Client: The target is the bacterial RNA-binding protein KhpA: MAFKDLVEYLVTSLADHPREVVLTEREEDDTVILELKISTEDLGRIIGKNGNTINAIRTVIQTAASSTKKKVKLDVLS

The starting antibody Fv has these heavy and light chains: VH: QVQLVQSGAEVKKPGASVKVSCKAFGYTFTKYDMHWVRQAPGQGLEWVGWINKDGDRTRYAQKFQGRVTMTRDTSISTAYMELSRLRSDDTAVYYCARLVVTRSHYQGSWGQGTMVTVSS VL: DIQMTQSPSSVSASVGDRVTIACQASQYIFDILNWYQQRPGKAPQLLIYKASNLQSGVPSRFSGSGSGTDFTLTINSLQPEDFATYYCQQLLELPWTFGGGTKLEIK

A model of the two together, with the target as the first chain:
Amino acid sequence: MAFKDLVEYLVTSLADHPREVVLTEREEDDTVILELKISTEDLGRIIGKNGNTINAIRTVIQTAASSTKKKVKLDVLS
Amino acid sequence: QVQLVQSGAEVKKPGASVKVSCKAFGYTFTKYDMHWVRQAPGQGLEWVGWINKDGDRTRYAQKFQGRVTMTRDTSISTAYMELSRLRSDDTAVYYCARLVVTRSHYQGSWGQGTMVTVSS
Amino acid sequence: DIQMTQSPSSVSASVGDRVTIACQASQYIFDILNWYQQRPGKAPQLLIYKASNLQSGVPSRFSGSGSGTDFTLTINSLQPEDFATYYCQQLLELPWTFGGGTKLEIK
Repeated sequence: MAFKDLVEYLVTSLADHPREVVLTEREEDDTVILELKISTEDLGRIIGKNGNTINAIRTVIQTAASSTKKKVKLDVLS
Repeated sequence: QVQLVQSGAEVKKPGASVKVSCKAFGYTFTKYDMHWVRQAPGQGLEWVGWINKDGDRTRYAQKFQGRVTMTRDTSISTAYMELSRLRSDDTAVYYCARLVVTRSHYQGSWGQGTMVTVSS
Repeated sequence: DIQMTQSPSSVSASVGDRVTIACQASQYIFDILNWYQQRPGKAPQLLIYKASNLQSGVPSRFSGSGSGTDFTLTINSLQPEDFATYYCQQLLELPWTFGGGTKLEIK
């Protein structure tokens, strides 16, 4: 899935510990769920002040998915 | 099913050191970080520090810098916390905990606690 | 560091009452917040993770809400076993910090 690769690229570029980034994909009904596991030390960086960074990433993947019939969710795990 | 079993209670004099162990069961020890949290009698929970899943990075609360060392031994699925130069205000129950931001089938699991009493 | 402020520090209530406990973060933490229950002499136990998700095995009378900086734990129809101390905790960044606790006592 192209937006999975996009999220992985963005997150590994921002993380201090990119080798600990694991992104998995699953599907429930018409929703694609991306589950992002990252280092405990990177969680605040990826979320960003006031959620700005994670929300920007969510906006990008929603735009990348706009030509599909599926909704995309991004869940952050640590 | 996840279980963290800690070493027994300790009584120490000021200036001594204590090393608390925490043996993990029911999960893949090398996939998860370990946190240590303490609670003085009648007081709230206080984070002491963290060691990552690989054991090569640690972070400690500022007040413990220079006095605490956290390690882990993956061959026996055991984490350790050593606190040195003990003071009477270090008297507390010390917990190990697997504290994670998780989906529905992972949870924060705590050891039973180890009472460390520091008295002259 | 992110400070967590819990209120009230204690609550006196009766079996069957509804109780609400508040937790406020000094910075935006999204929904990266857990709630714990601690009975006297016992280790804390996870009740709620990610602000609103009920941990497996926790009774449905417990619920959590909120995001950002303001969070609430609600206990509907209190039971005798619910008289304990409750803590919130942020998990967004190290050092991880806890609220000061709310002691729930029988009236």

How does it sit on the target?

Consultant: It has no reliable placement. All structures and binding effects discussed here come from computational prediction rather than measurement. Residues are numbered sequentially along each chain, not by an antibody scheme.

Client: Suppose I say that the first round, heavy Arg103Leu/light Phe30Glu, impairs recognition. True?

Consultant: Not true; predicted recognition improves greatly, and the antibody now settles into a defined position. Heavy Leu103, in CDR-H3, rests against target Asp75, while light Glu30, in CDR-L1, forms a salt bridge with target Arg58, which phenylalanine cannot do. This round cannot divide the credit between them. Both carry forward in the best design so far.

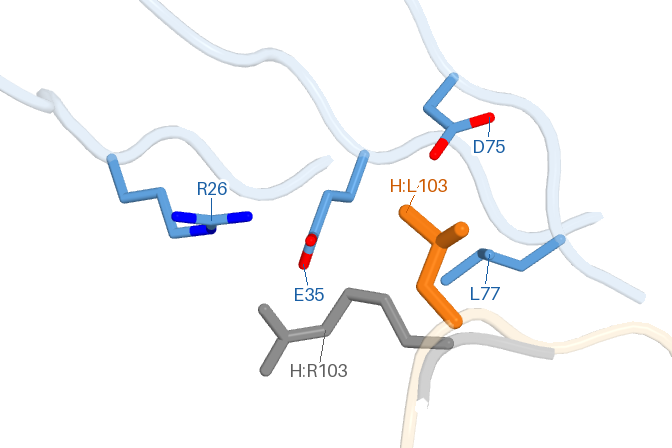
Heavy Arg103Leu near target Arg26, Glu35, Asp75 and Leu77, with the old side chain gray, the new one orange and target residues blue. These views use one predicted model apiece and draw its polar contacts as dashes; only those that persist from model to model count as bonds in the text.

Client: Predict the consequence of heavy Arg57Tyr for target engagement.

Consultant: Probably much weaker engagement. This CDR-H2 arginine pairs with target Glu20 and Glu41, lies against His17 and hydrogen-bonds to Ser39. Tyrosine only grazes Glu41, and heavy Asp33 and Trp50 lose their contacts with target Thr40. The acidic patch appears to need a positive charge.

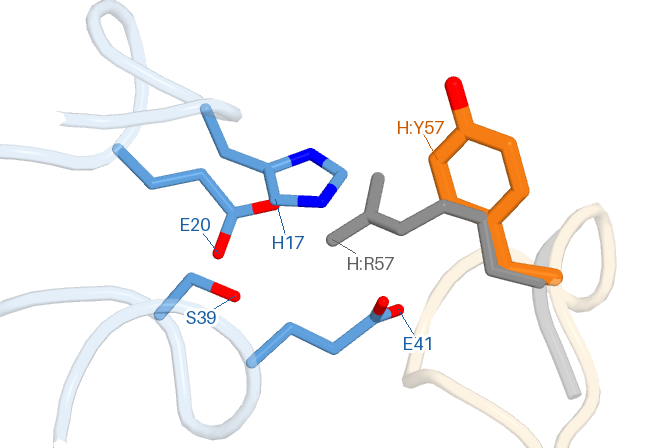
Heavy Arg57Tyr beside target His17, Glu20, Ser39 and Glu41.

Client: What would you expect from heavy Arg57Phe/light Ile32Leu?

Consultant: Expect much weaker binding. Phenylalanine keeps contact with target His17 but forms neither salt bridge, and the same Thr40 contacts go. In CDR-L1, light Ile32 fits against target Leu43 and Ile47, whereas leucine merely brushes them and Val76. Either change could contribute.

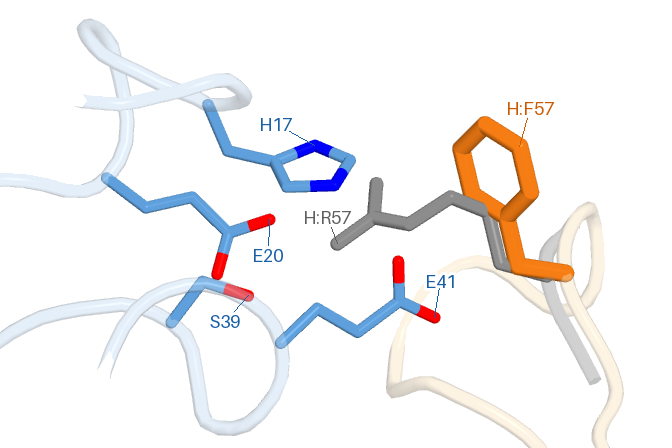
Heavy Arg57Phe with target His17, Glu20, Ser39 and Glu41.

Client: Would heavy Arg59Phe/Val101Ile impair recognition?

Consultant: No, predicted recognition stays about steady, and the pair is not kept. Heavy position 59, in CDR-H2, gives up its salt bridge with target Glu41, and heavy Leu103 leaves target Asp75. At heavy 101, in CDR-H3, isoleucine skims target Leu77 and Ser78 just as valine does. Heavy Arg59 seems less important than Arg57, unless the other change masks a cost.

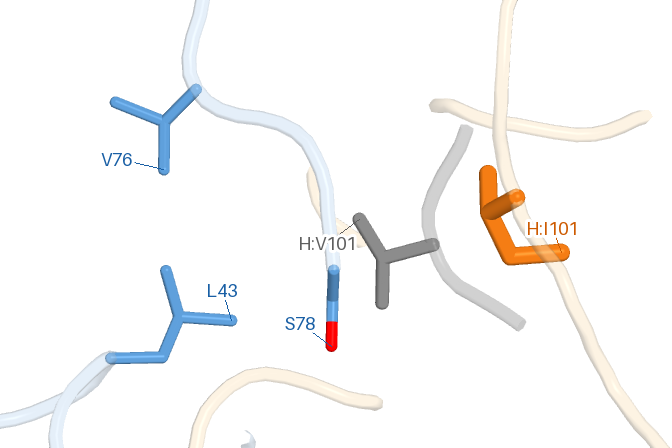
Heavy Val101Ile near target Leu43, Val76 and Ser78.

Client: What does light Tyr28Asn do to engagement?

Consultant: It probably weakens it. The tyrosine, in CDR-L1, spreads across target Ile47, Asn50 and Gly51. Asparagine reaches only Asn50, though it adds a hydrogen bond to that residue's backbone, and heavy Leu103 loses target Asp75. Broad coverage by a ring seems worth more here than the new bond.

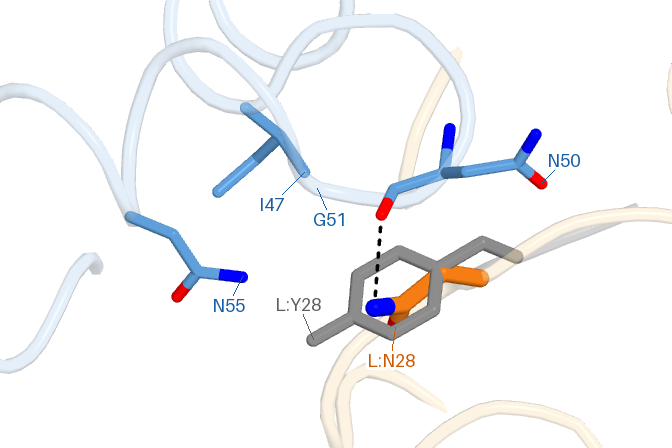
Light Tyr28Asn beside target Ile47, Asn50, Gly51 and Asn55.

Client: What should I expect with heavy Trp50Thr/light Glu30Phe?

Consultant: Much weaker binding, most likely, and the antibody can no longer be placed with confidence. The changes remove both the CDR-H2 tryptophan that leans on target Thr40 and Glu41 and the charge that pairs with target Arg58. Their separate costs cannot be read from this round.

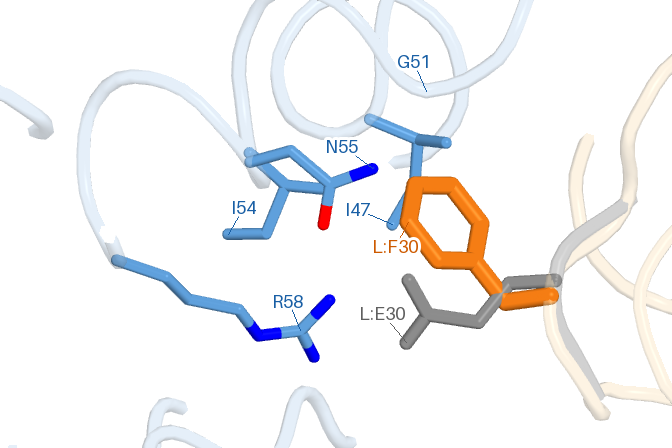
Light Glu30Phe, laid onto the earlier design's pose, near target Ile47, Gly51, Ile54, Asn55 and Arg58.

Client: Light Glu30Asp would impair recognition. True?

Consultant: True, according to the prediction. Aspartate keeps the salt bridge with target Arg58 and even adds contact with Ile47, so the contacts do not explain the decline.

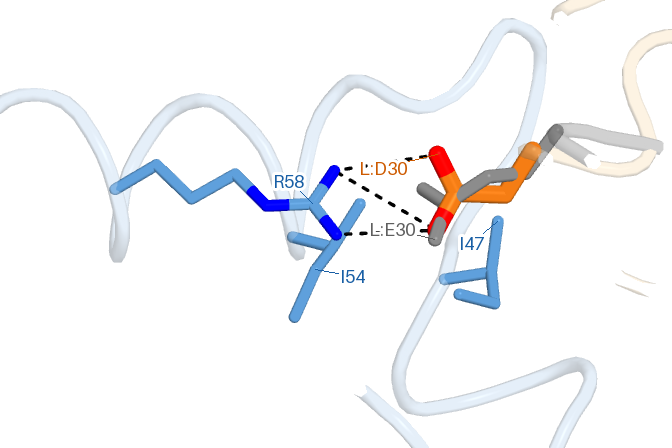
Light Glu30Asp with target Ile47, Ile54 and Arg58.

Client: What is your prediction for heavy Arg57Ala?

Consultant: Probably weaker engagement. Alanine keeps none of the arginine's contacts, and heavy Trp50 slips off target Thr40. A close approach between the like charges of heavy Asp54 and target Glu20 also disappears. That relief, or alanine's small size, may be why it costs less than tyrosine.

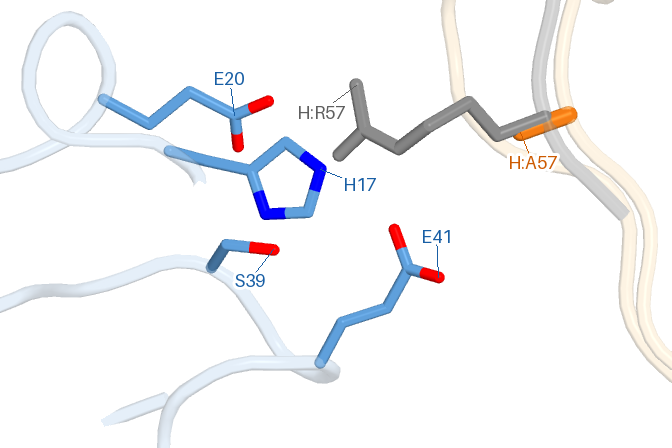
Heavy Arg57Ala near target His17, Glu20, Ser39 and Glu41.

Client: And if light Glu30Leu is applied?

Consultant: Expect weaker binding. Leucine finds a hydrophobic neighbor in target Ile47 but cannot pair with Arg58. The nonpolar contact apparently does not repay the lost salt bridge.

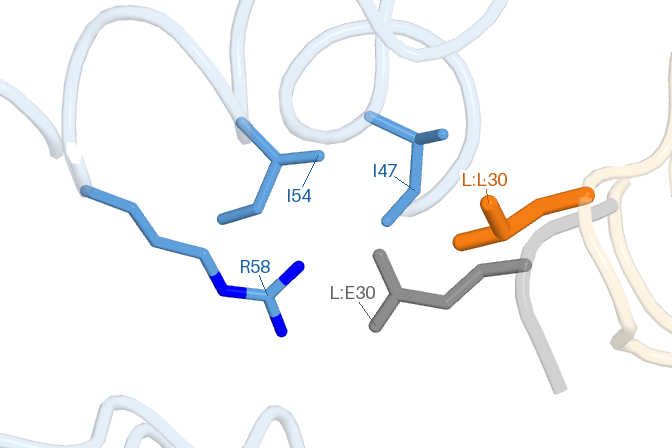
Light Glu30Leu beside target Ile47, Ile54 and Arg58.

Client: Is it true that heavy Val100Glu would impair recognition?

Consultant: No, recognition is predicted to improve, making this the best design so far. Both side chains at this CDR-H3 position only brush target Ser78, while heavy Trp50 loses target Thr40 and heavy Leu103 loses target Asp75. Those contacts do not account for the gain. Attraction to the nearby target Lys37 is one possibility.

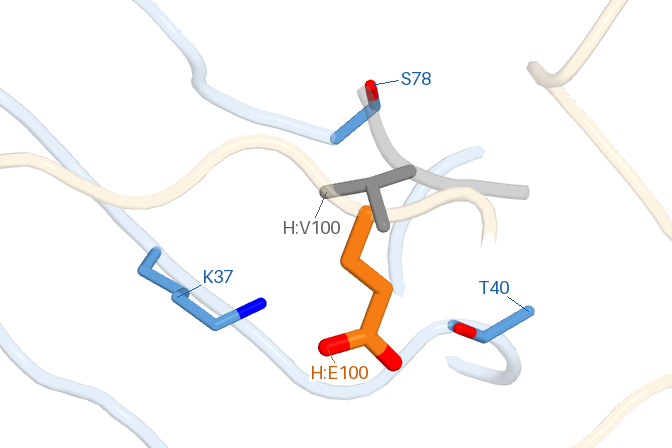
Heavy Val100Glu near target Lys37, Thr40 and Ser78.

Client: With that carried forward, predict the effect of heavy Arg57Phe alone.

Consultant: Probably far weaker engagement. The ring still meets target His17, but the salt bridges to Glu20 and Glu41 vanish, and a new contact between light Lys50 and target Leu77 does not compensate. This change is therefore costly even with light Ile32 untouched.

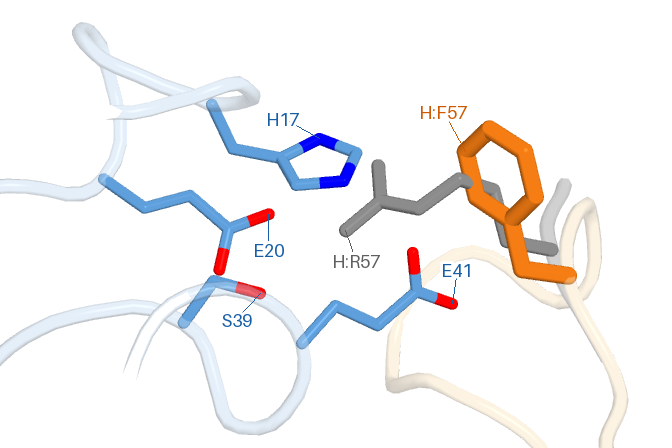
Heavy Arg57Phe among target His17, Glu20, Ser39 and Glu41.

Client: What would you expect from light Glu30Asp on this background?

Consultant: Expect roughly unchanged binding, so glutamate stays. Aspartate again pairs with target Arg58 and touches Ile47. Elsewhere, heavy Leu103 gains target Asp75 and light Lys50 gains target Leu77, but light Ile32 loses target Leu43, and light Asp31 comes close to the like-charged target Asp75. These shifts may cancel. The same change can fare differently as the rest of the antibody changes.

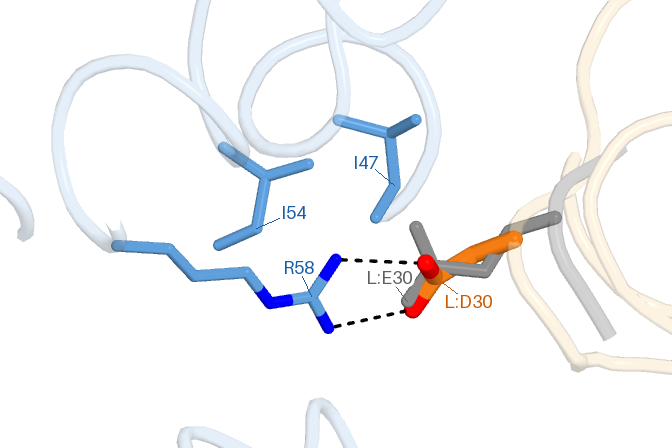
Light Glu30Asp next to target Ile47, Ile54 and Arg58.

Client: Light Leu91Pro would impair recognition. Is that so?

Consultant: Yes, in the prediction. This CDR-L3 position makes only glancing contact, with target Leu43 as leucine and with Ser78 too as proline. Its neighbor, light Leu92, however, loses its fit against target Leu43 and Gly44. Proline restricts the backbone and may reshape the loop that presents that neighbor.

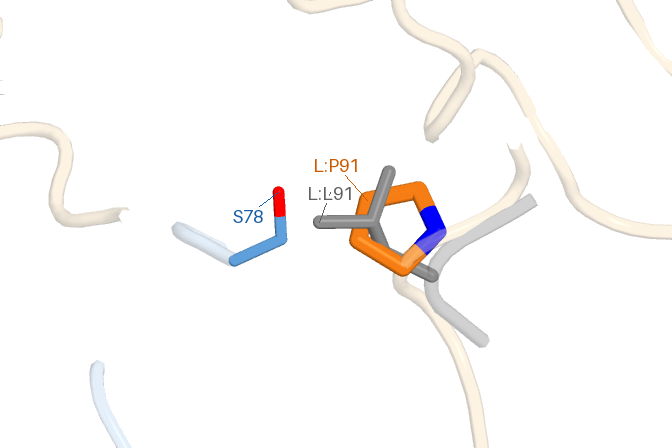
Light Leu91Pro with target Ser78.

Client: What consequence do you predict for heavy Val101Glu?

Consultant: Probably stronger engagement, and it joins the best design so far. Valine hardly reaches target Ser78. Glutamate lies along target Leu77 and Ser78 and hydrogen-bonds to the Ser78 backbone, while its own backbone bonds to target Lys37 and Ser78. Heavy Trp50 also regains target Thr40. A longer, polar side chain seems to help seat CDR-H3 against the end of the target chain.

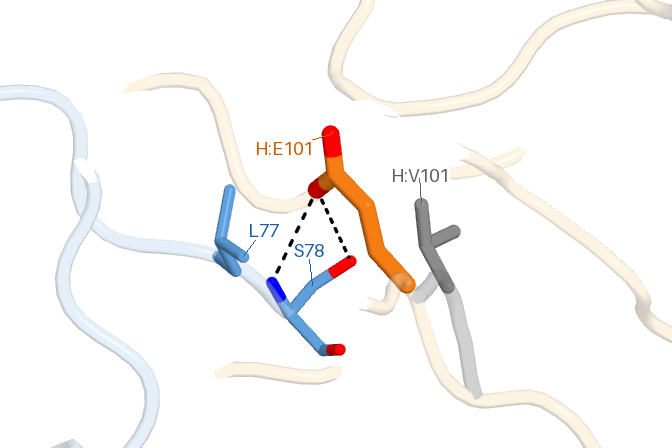
Heavy Val101Glu beside target Leu77 and Ser78.

Client: What would happen with heavy Glu101Arg/light Tyr28Trp?

Consultant: Expect far weaker binding. Arginine trades the glutamate's hydrogen bonds for one to the backbone of target Thr40, resting on Leu43 and Ser78. Tryptophan keeps target Asn50 and Gly51 but loses Ile47. Light Trp96 gains target Thr40, yet heavy Leu103 leaves target Thr24, light Ile32 leaves target Ile47, and light Leu92 loses its backbone bond to target Gly44. The disturbance is widespread and cannot be assigned to one change.

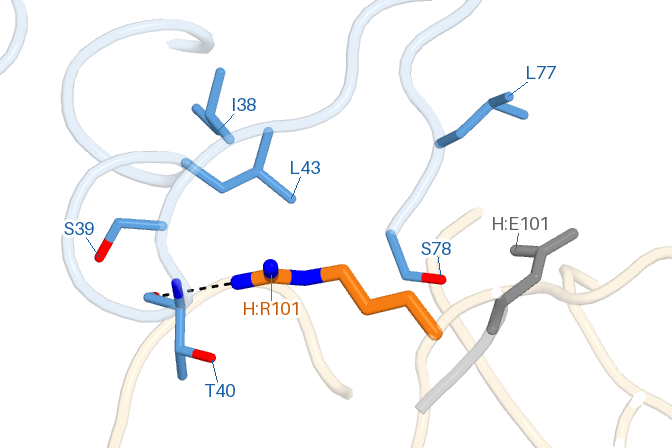
Heavy Glu101Arg, with the old binder laid onto the new pose, near target Ile38, Ser39, Thr40, Leu43, Leu77 and Ser78.

Client: True or false: light Glu30Tyr would impair recognition.

Consultant: True, and the predicted loss is large. Tyrosine covers target Ile47 and Gly51 but offers Arg58 a hydrogen bond in place of a salt bridge. Light Tyr28 loses target Ile47, and heavy Glu101 loses its backbone bonds to target Lys37 and Ser78. Besides removing the charge, the bulky ring may displace other contacts.

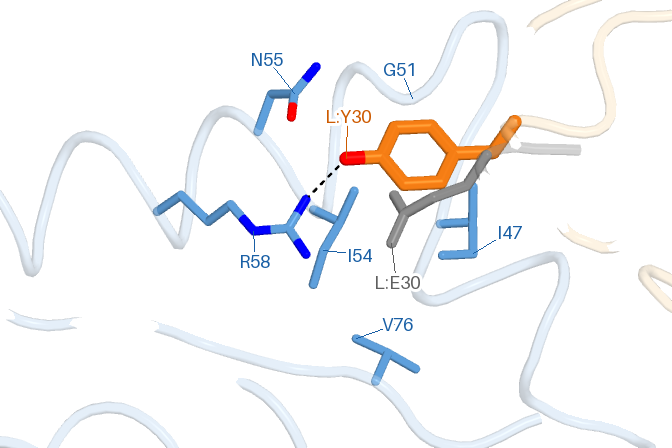
Light Glu30Tyr among target Ile47, Gly51, Ile54, Asn55, Arg58 and Val76.

Client: How would heavy Glu101Val/Gly108Tyr affect engagement?

Consultant: It would probably weaken. Valine touches target Lys37 and Leu77 without the glutamate's hydrogen bonds, and heavy Asp33 and Trp50 let go of target Thr40. Heavy position 108, in CDR-H3, has no lasting target contact either way. The result fits the earlier advantage of glutamate over valine, though an indirect effect of the tyrosine remains possible.

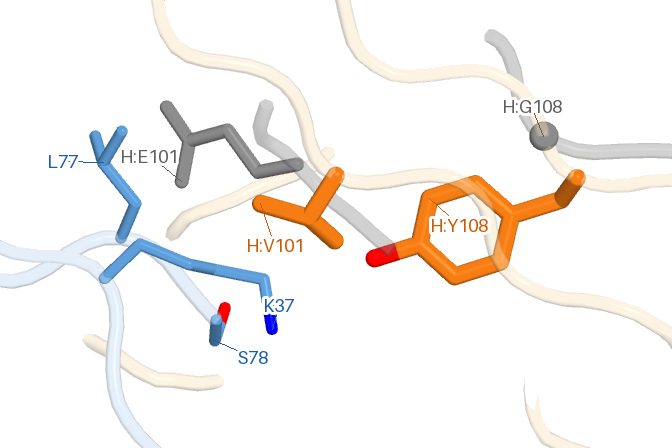
Heavy Glu101Val/Gly108Tyr with target Lys37, Leu77 and Ser78.

Client: What would you expect from light Leu94Ser?

Consultant: Weaker binding, likely. This CDR-L3 leucine sits against target Thr40, while the smaller, polar serine makes no consistent contact. Light Trp96 picks up target Thr40 and heavy Arg59 settles against target Glu41, but these apparently do not replace the leucine.

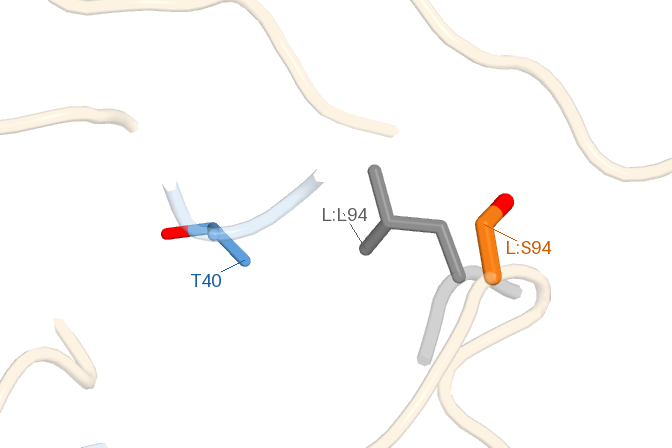
Light Leu94Ser near target Thr40.

Client: Which design comes out best overall?

Consultant: The one carrying heavy Val100Glu/Val101Glu/Arg103Leu and light Phe30Glu. It is predicted to bind far better than the start, with a confidently modelled interface. Its sequence is: VH: QVQLVQSGAEVKKPGASVKVSCKAFGYTFTKYDMHWVRQAPGQGLEWVGWINKDGDRTRYAQKFQGRVTMTRDTSISTAYMELSRLRSDDTAVYYCARLEETLSHYQGSWGQGTMVTVSS VL: DIQMTQSPSSVSASVGDRVTIACQASQYIEDILNWYQQRPGKAPQLLIYKASNLQSGVPSRFSGSGSGTDFTLTINSLQPEDFATYYCQQLLELPWTFGGGTKLEIK

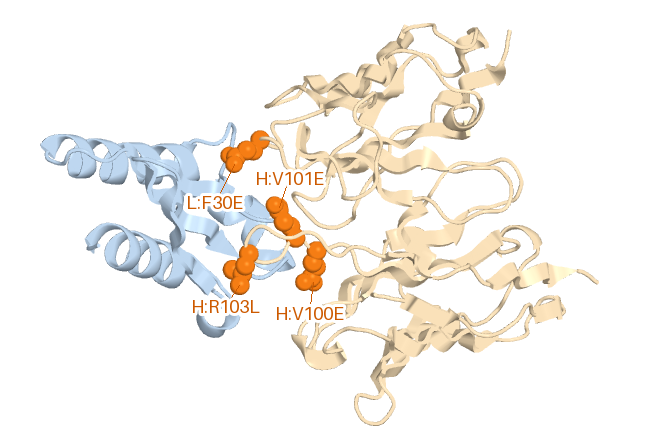
The whole final complex, with the target pale blue, the binder pale orange and side chains that differ from the start as orange spheres.

Client: So what does this target want from a binder?

Consultant: The predictions favor matched charges around a hydrophobic patch. Target Glu20 and Glu41 call for positive side chains, above all heavy Arg57, accompanied by heavy Lys53 and Arg59. Target Arg58 calls for an acid at light 30, with glutamate the safer choice. Glutamates also suit heavy 100 and 101: in the final model, the first forms a salt bridge with target Lys37 and the second hydrogen-bonds to target Lys37 and Ser78. Nearby, heavy Leu103 rests on target Thr24 and Leu77.

Light Tyr28, Ile32 and Leu92 cover the patch around target Leu43 and Ile47, while heavy Trp50 and light Leu94 supply nonpolar bulk at target Thr40, where heavy Asp33 adds a hydrogen bond.

The predictions argue against removing the charge at heavy 57 or light 30, especially for an aromatic ring, against shrinking light 28 or 94 to small polar residues, and against proline at light 91.